Designing a nanobody against a FeoA-like domain

This site asks a binder to do two kinds of chemistry at once: cover exposed hydrophobic side chains, and satisfy the charged groups and backbone atoms beside them. The target was a ferrous iron transporter FeoA-like domain-containing protein, possibly just one domain of it.

Target sequence: MTLGLHTLLDIPLNISAVVARIRLSGEYHQRLLELGIRVGGEIRVIQREVNQPLMLVAGDGRIAINWDMGKQVWVAPQVTQG

Starting nanobody (VHH): QLQLVESGGGLVQAGGSLRLSCTASGSPDVMGWFRQGPGKEREFVASIVIVVGTTYYADSVKGRFTISRDNAKNTLYLQMNSLKSEDTAVYYCAATTIDPYGRLRDHWGKGTRVTVSS

Predicted starting complex, target first:
């Protein structure tokens, strides 16, 4: 039972979501903030292949993060536009 | 250990309203409500992602039920309006936490009974 939480590794591609929790600390967390990934921010995964960098949209920018970092970023799908 | 305590169940006439409450002993990542009617399987009702406030509802309750939370009291509410006989069920508070290993852990309350009479 997930009740609406996914990681970046299991959210469907191209679904708009909001970042609910980041389970990284220190310089790794700071690196995500610099890339535009923050709790409350919008995000979607546009390309994902197992053990390859994830391609994301965060705010205005396309960014890539390591697969393993994707496990630590939890997101909630937003209500789809009607 | 996360504990969930429901209250607010009871007997109500069709068309009426009832508010359920659930107090959590900790800080879950998601809270929600499930229900189990007579002779039926437990079904999802509503949930809220705590930090960001995103809500989800089963189609059968959209427009009639509202999930909300009072962060100061660590309490989840389910406002149920325009109640129908098919809403009769035991309502369970549920929560999900992310443990230190990044695994989802489910927690359940004992349930509170709601009976909608005609």

All structures and binding effects here came from prediction, not from the bench. Numbering is sequential along each chain rather than by an antibody scheme. Target residues are labelled as such, and all others belong to the nanobody.

1. Val52→Tyr with Pro100→Arg scored far below the starting design, which remained the current lead. Val52 had rested against target Val18 and Ala20, while the backbone of Pro100 hydrogen-bonded to target Arg23. The mutant could not be placed reliably. Tyrosine may have been too bulky, or arginine unwelcome beside another positive charge.

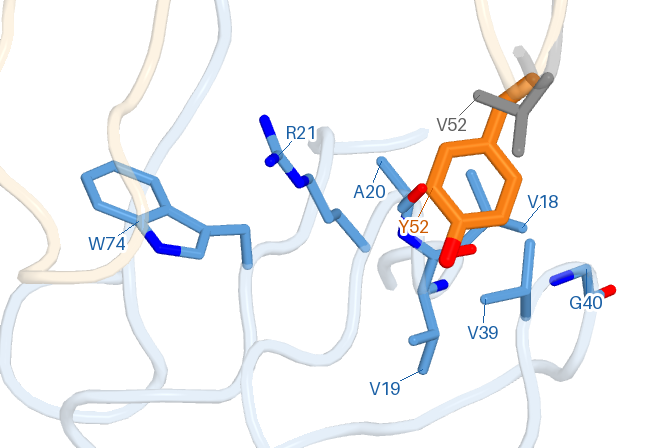
Val52→Tyr laid onto the earlier pose near target Val18 and Ala20, with the old side chain gray, the new one orange and target residues blue. These views use one predicted model apiece and draw its polar contacts as dashes; the text follows the consensus of the predictions, so the two can differ.

2. Ala94→Tyr with Gly102→Ser scored above the start and became the current lead. Gly102 had only grazed the target, whereas serine hydrogen-bonded to target Trp74 and the backbone of target Lys71. Position 94 lost its contact with target Met1, and some packing on target Leu3 went too, so the new hydrogen bonds seemed the likelier benefit.

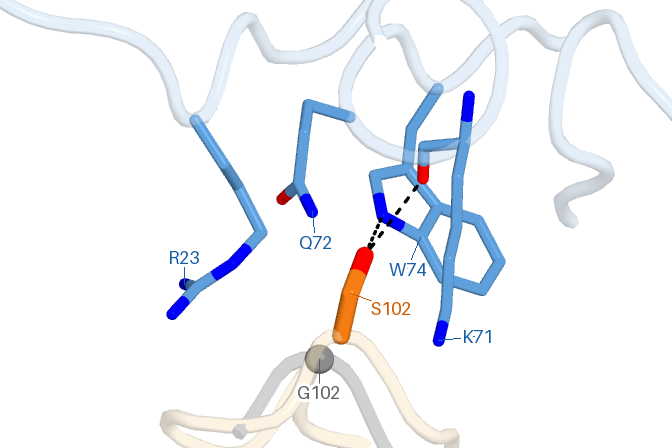
Gly102→Ser beside target Arg23, Lys71, Gln72 and Trp74.

3. Tyr94→Val with Pro100→Glu raised predicted affinity, and both swaps were kept. Valine packed against target Leu3, where tyrosine had found no steady partner, and Val30 and Ser47 regained contacts with that leucine. Glu100 preserved the backbone bond to target Arg23. Its charge might have suited this basic area, although no salt bridge appeared.

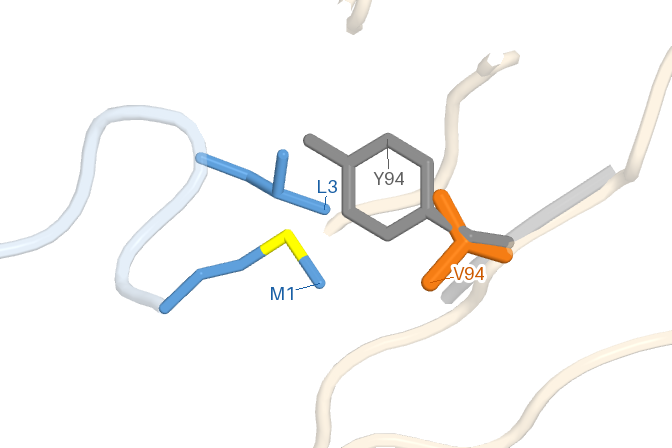
Tyr94→Val with target Met1 and Leu3.

4. Tyr56→Val, Asp99→Pro and Arg103→Lys together were far inferior to the current lead by the score. Tyr56 had lain against target Gly4 and hydrogen-bonded to the backbone of target Pro77. Valine, which has no hydroxyl, met target Gln78 and Val79 instead. The pose shifted, and Ser47 lost its bond to target Leu3. Pro99 added contact with target Trp74 and Lys103 had no steady partner, but neither could be cleared of blame.

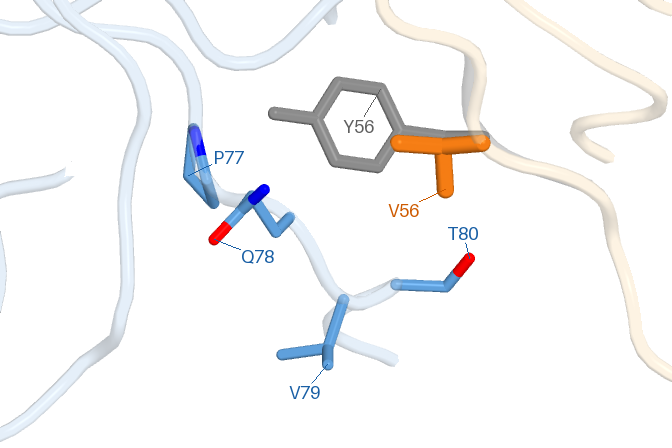
Tyr56→Val near target Pro77, Gln78 and Val79, with the old binder laid onto the new pose.

5. Val52→Tyr with Ser102→Tyr scored far below the current lead. No trustworthy pose emerged. Valine had fitted against target Val18 and Ala20, and serine had bonded to target Lys71 and Trp74. An aromatic ring could plausibly have overfilled either spot.

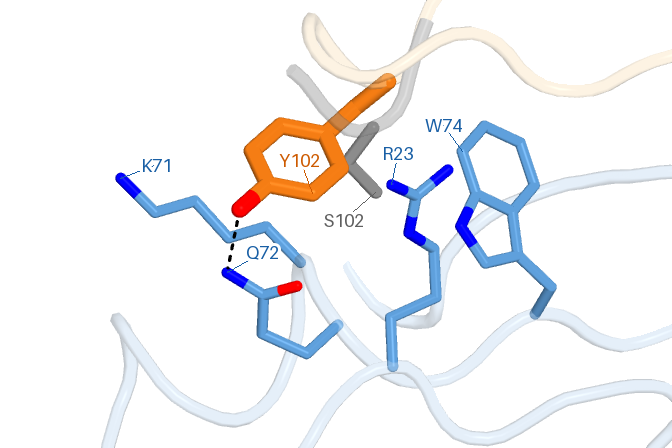
Ser102→Tyr with target Arg23, Lys71, Gln72 and Trp74.

6. Val51→Ala with Thr54→Ile was superior by the score and became the current lead. Thr54 had only skimmed target Val18, but isoleucine packed against it, a sensible pairing of two hydrophobic side chains. Position 51 stayed peripheral. Elsewhere, Tyr56 gained contact with target Val79 and Val52 lost target Ala20.

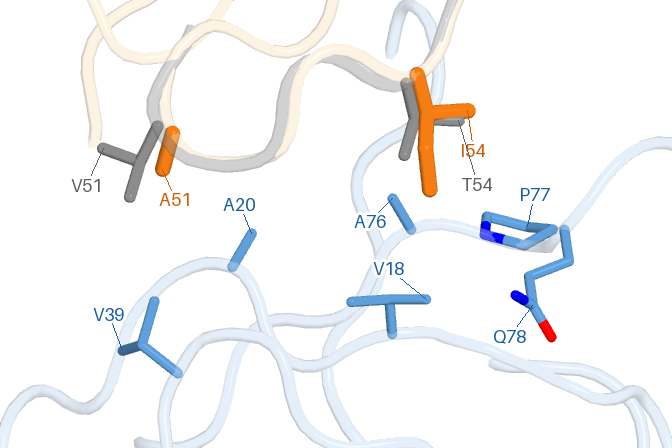
Thr54→Ile and Val51→Ala near target Val18, Ala20, Val39 and Ala76.

7. With Ile98→Leu and Ser102→Tyr, predicted affinity was far lower, and the mutant was dropped. Ile98 had touched target Leu5, Arg21, Arg23 and Trp74, but the new pose was too uncertain to read. Tyr102 was shared with mutant 5, which made it the main suspect, though it was never tested alone.

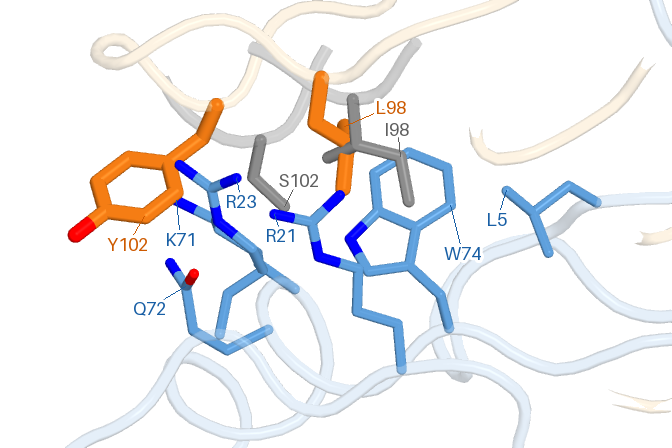
Ile98→Leu and Ser102→Tyr among target Leu5, Arg21, Arg23, Lys71 and Trp74.

8. Val94→Ala with Asp99→Thr scored below the current lead. Alanine no longer reached target Leu3, while Thr99 kept the backbone bond to target Arg23. Val49 also came away from target Leu5, and Ser102 stopped packing against target Lys71, so looser packing was a reasonable explanation.

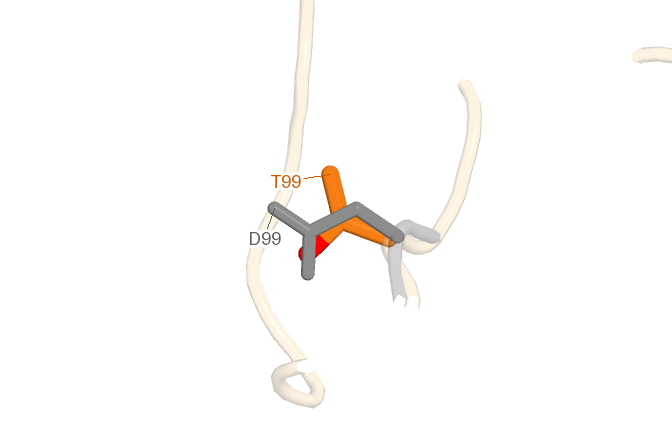
Asp99→Thr, with no target residue close enough to be drawn.

9. Val30→Ala, Val52→Ile and Tyr101→Gly gave higher predicted affinity, and all three were carried forward. Ile52 covered target Val18, Val19 and Ala20, where valine had reached only the first. Ala30 still touched target Leu3 and Leu5, and position 101 remained marginal. Around target Leu3, packing by Ser47 and Thr96 replaced that by Phe34 and Phe44. The gain could not be assigned to one swap.

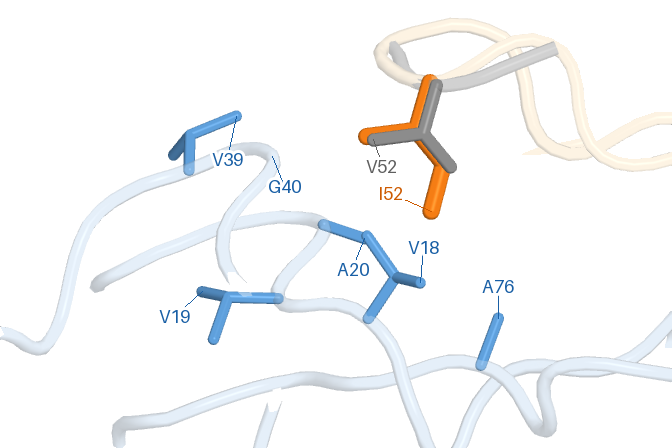
Val52→Ile beside target Val18, Val19 and Ala20.

10. Ile52→Met with Leu104→Phe scored far below the current lead. Methionine traded target Val19 for target Gly40, and phenylalanine kept leucine's partners, target Thr2, Leu5 and Trp74. However, Ser102 lost its bond to target Trp74, Ile98 left target Arg23 and Thr96 left target Leu3. The larger ring may have displaced its own loop.

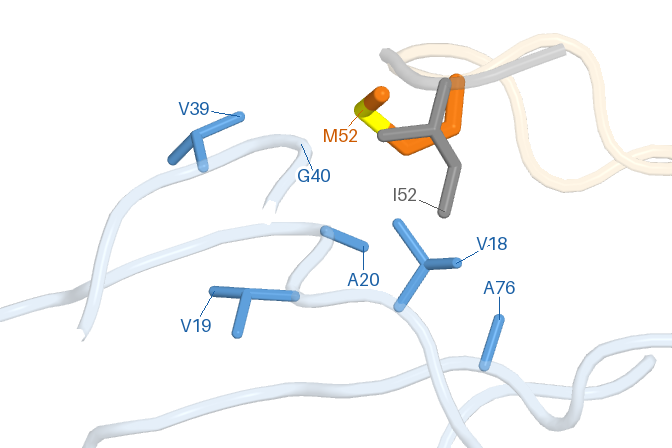
Ile52→Met with target Val18, Val19, Ala20 and Gly40.

11. Ile52→Val, Val94→Ala and Asp99→Thr scored about level with the current lead, which stayed in place. Val52 gave up target Val19, Ala94 touched target Met1 in place of target Leu3, and Thr99 kept its backbone bond. The last two swaps had been costly together in mutant 8. Here Phe34 picked up target Leu3, perhaps compensating.

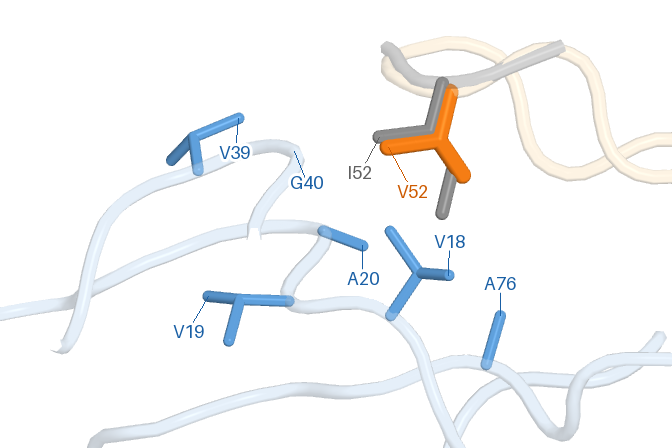
Ile52→Val near target Val18, Val19 and Ala20.

12. Ile52→Val with Ser102→Asn left predicted affinity essentially unchanged and was not adopted. Asparagine preserved the bonds to target Trp74 and the target Lys71 backbone, and bonded to target Arg23 instead of target Gln72. Valine again lost target Val19, suggesting that this contact was dispensable.

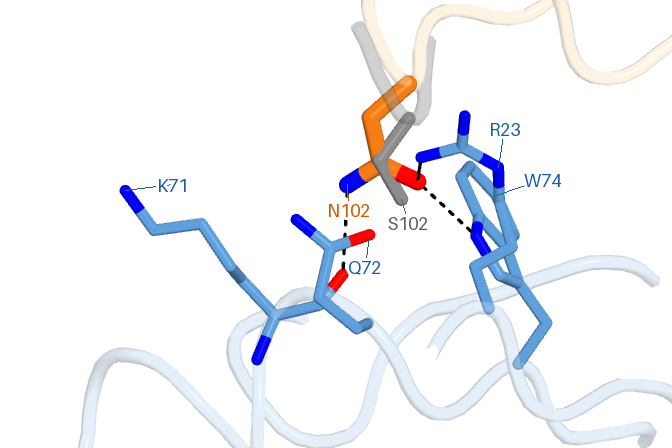
Ser102→Asn among target Arg23, Lys71, Gln72 and Trp74.

13. Ala95→Val with Ser102→Thr was inferior to the current lead by the score. Threonine still leaned on target Lys71 but made none of serine's hydrogen bonds, possibly because its extra methyl group misdirected the hydroxyl. Position 95 went from brushing target Leu3 to no steady contact, and could have acted indirectly.

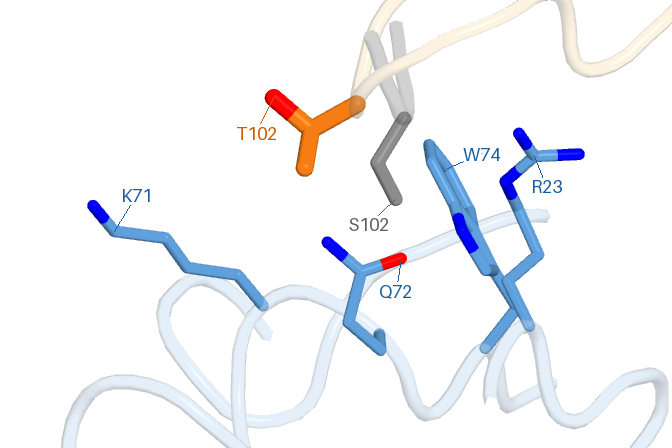
Ser102→Thr beside target Lys71, Gln72 and Trp74.

14. Tyr56→His with Glu100→Ile lowered predicted affinity, and neither swap was kept. The shorter histidine lost the bond to the target Pro77 backbone and hardly reached target Gly4 and Val79. Ser47 also lost its bond to target Leu3. Ile100 retained the backbone bond to target Arg23, though removing the negative charge may have mattered.

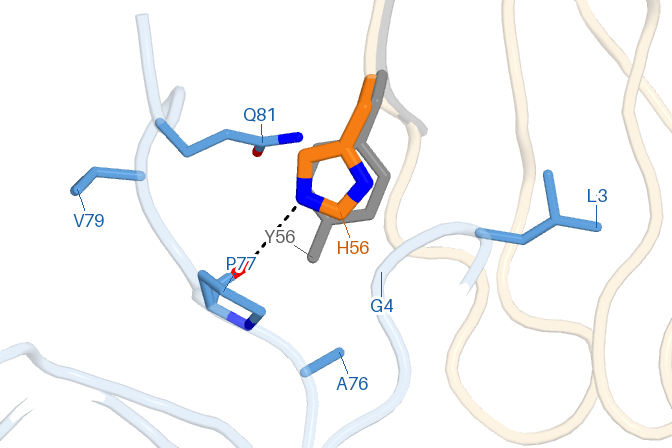
Tyr56→His with target Gly4, Pro77 and Val79.

15. Val49→Thr with Thr96→Ile scored on a par with the current lead and did not replace it. Ile96 added target Met1 to the existing contact with target Leu3, but the more polar Thr49 largely let go of target Leu5 and Ala76. At target Leu3, Phe44 gained contact while Val94's packing and Ser47's bond disappeared. Gains and losses may have cancelled.

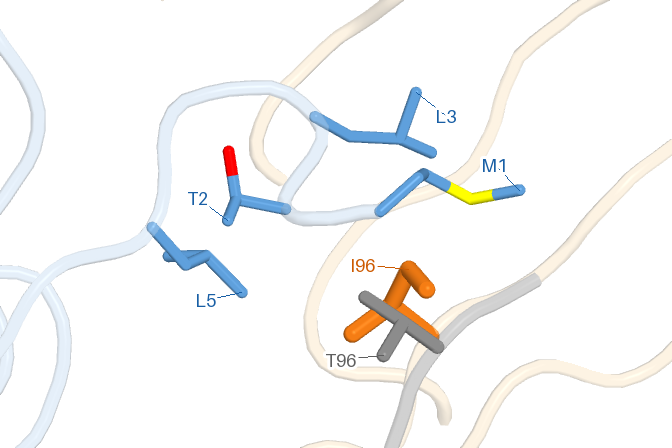
Thr96→Ile near target Met1, Thr2, Leu3 and Leu5.

16. Ala30→Val with Leu104→Phe was far inferior by the score, leaving the current lead unchanged. Both positions kept their partners, yet Ser102 lost its bonds to target Lys71 and Trp74, gaining one to target Arg23, and Thr96 left target Leu3. Since earlier leads had carried Val30 and mutant 10 showed similar losses, Phe104 was the probable cause.

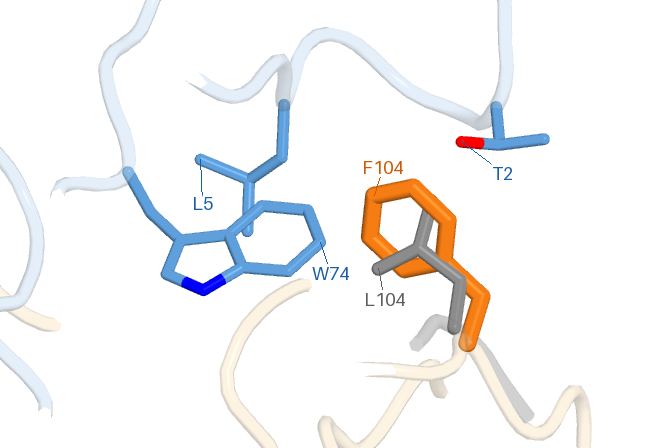
Leu104→Phe with target Thr2, Leu5 and Trp74.

17. Ile98→Met, Glu100→Lys and Ser102→Asp scored below the current lead. Methionine kept isoleucine's partners and added target Leu5. Lys100 lost the backbone bond to target Arg23, perhaps through charge repulsion. Asp102 made none of serine's hydrogen bonds, consistent with a carboxylate being unable to donate to a backbone carbonyl.

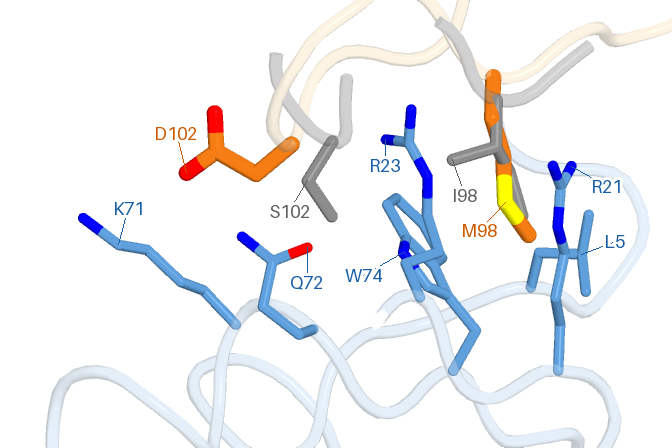
Ile98→Met and Ser102→Asp among target Leu5, Arg21, Arg23, Lys71 and Trp74.

The best design overall was mutant 9, which scored far above the start and had a confidently predicted interface. It carried Val30→Ala, Val51→Ala, Val52→Ile, Thr54→Ile, Ala94→Val, Pro100→Glu, Tyr101→Gly and Gly102→Ser.

Final sequence: QLQLVESGGGLVQAGGSLRLSCTASGSPDAMGWFRQGPGKEREFVASIVIAIGITYYADSVKGRFTISRDNAKNTLYLQMNSLKSEDTAVYYCVATTIDEGSRLRDHWGKGTRVTVSS

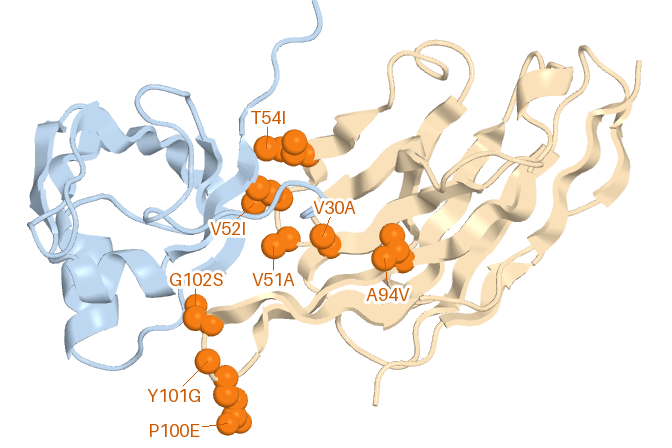
The final complex, with the target pale blue, the binder pale orange and side chains that differ from the start as orange spheres.

Because swaps always came in groups, preferences at single positions are inferences. The predictions favored compact side chains over the hydrophobic patches: Ala30, Val94 and Thr96 around target Leu3, Val49 and Leu104 on target Leu5, and Ile54 with isoleucine or valine at 52 over target Val18. Ile98 spanned target Arg21, Arg23 and Trp74.

On the polar side, they favored a small hydrogen-bond donor at 102, serine or asparagine, engaging target Trp74 and the target Lys71 backbone. The best design also held the target backbone through Ser47 and Tyr56, paired Asp29 with target Arg21, and bonded to target Arg23 through the backbone of residues 99 and 100.

The predictions argued most strongly against tyrosine at 52 or 102 and phenylalanine at 104. Mutants that replaced Tyr56, or put threonine or aspartate at 102, also had lower predicted affinity.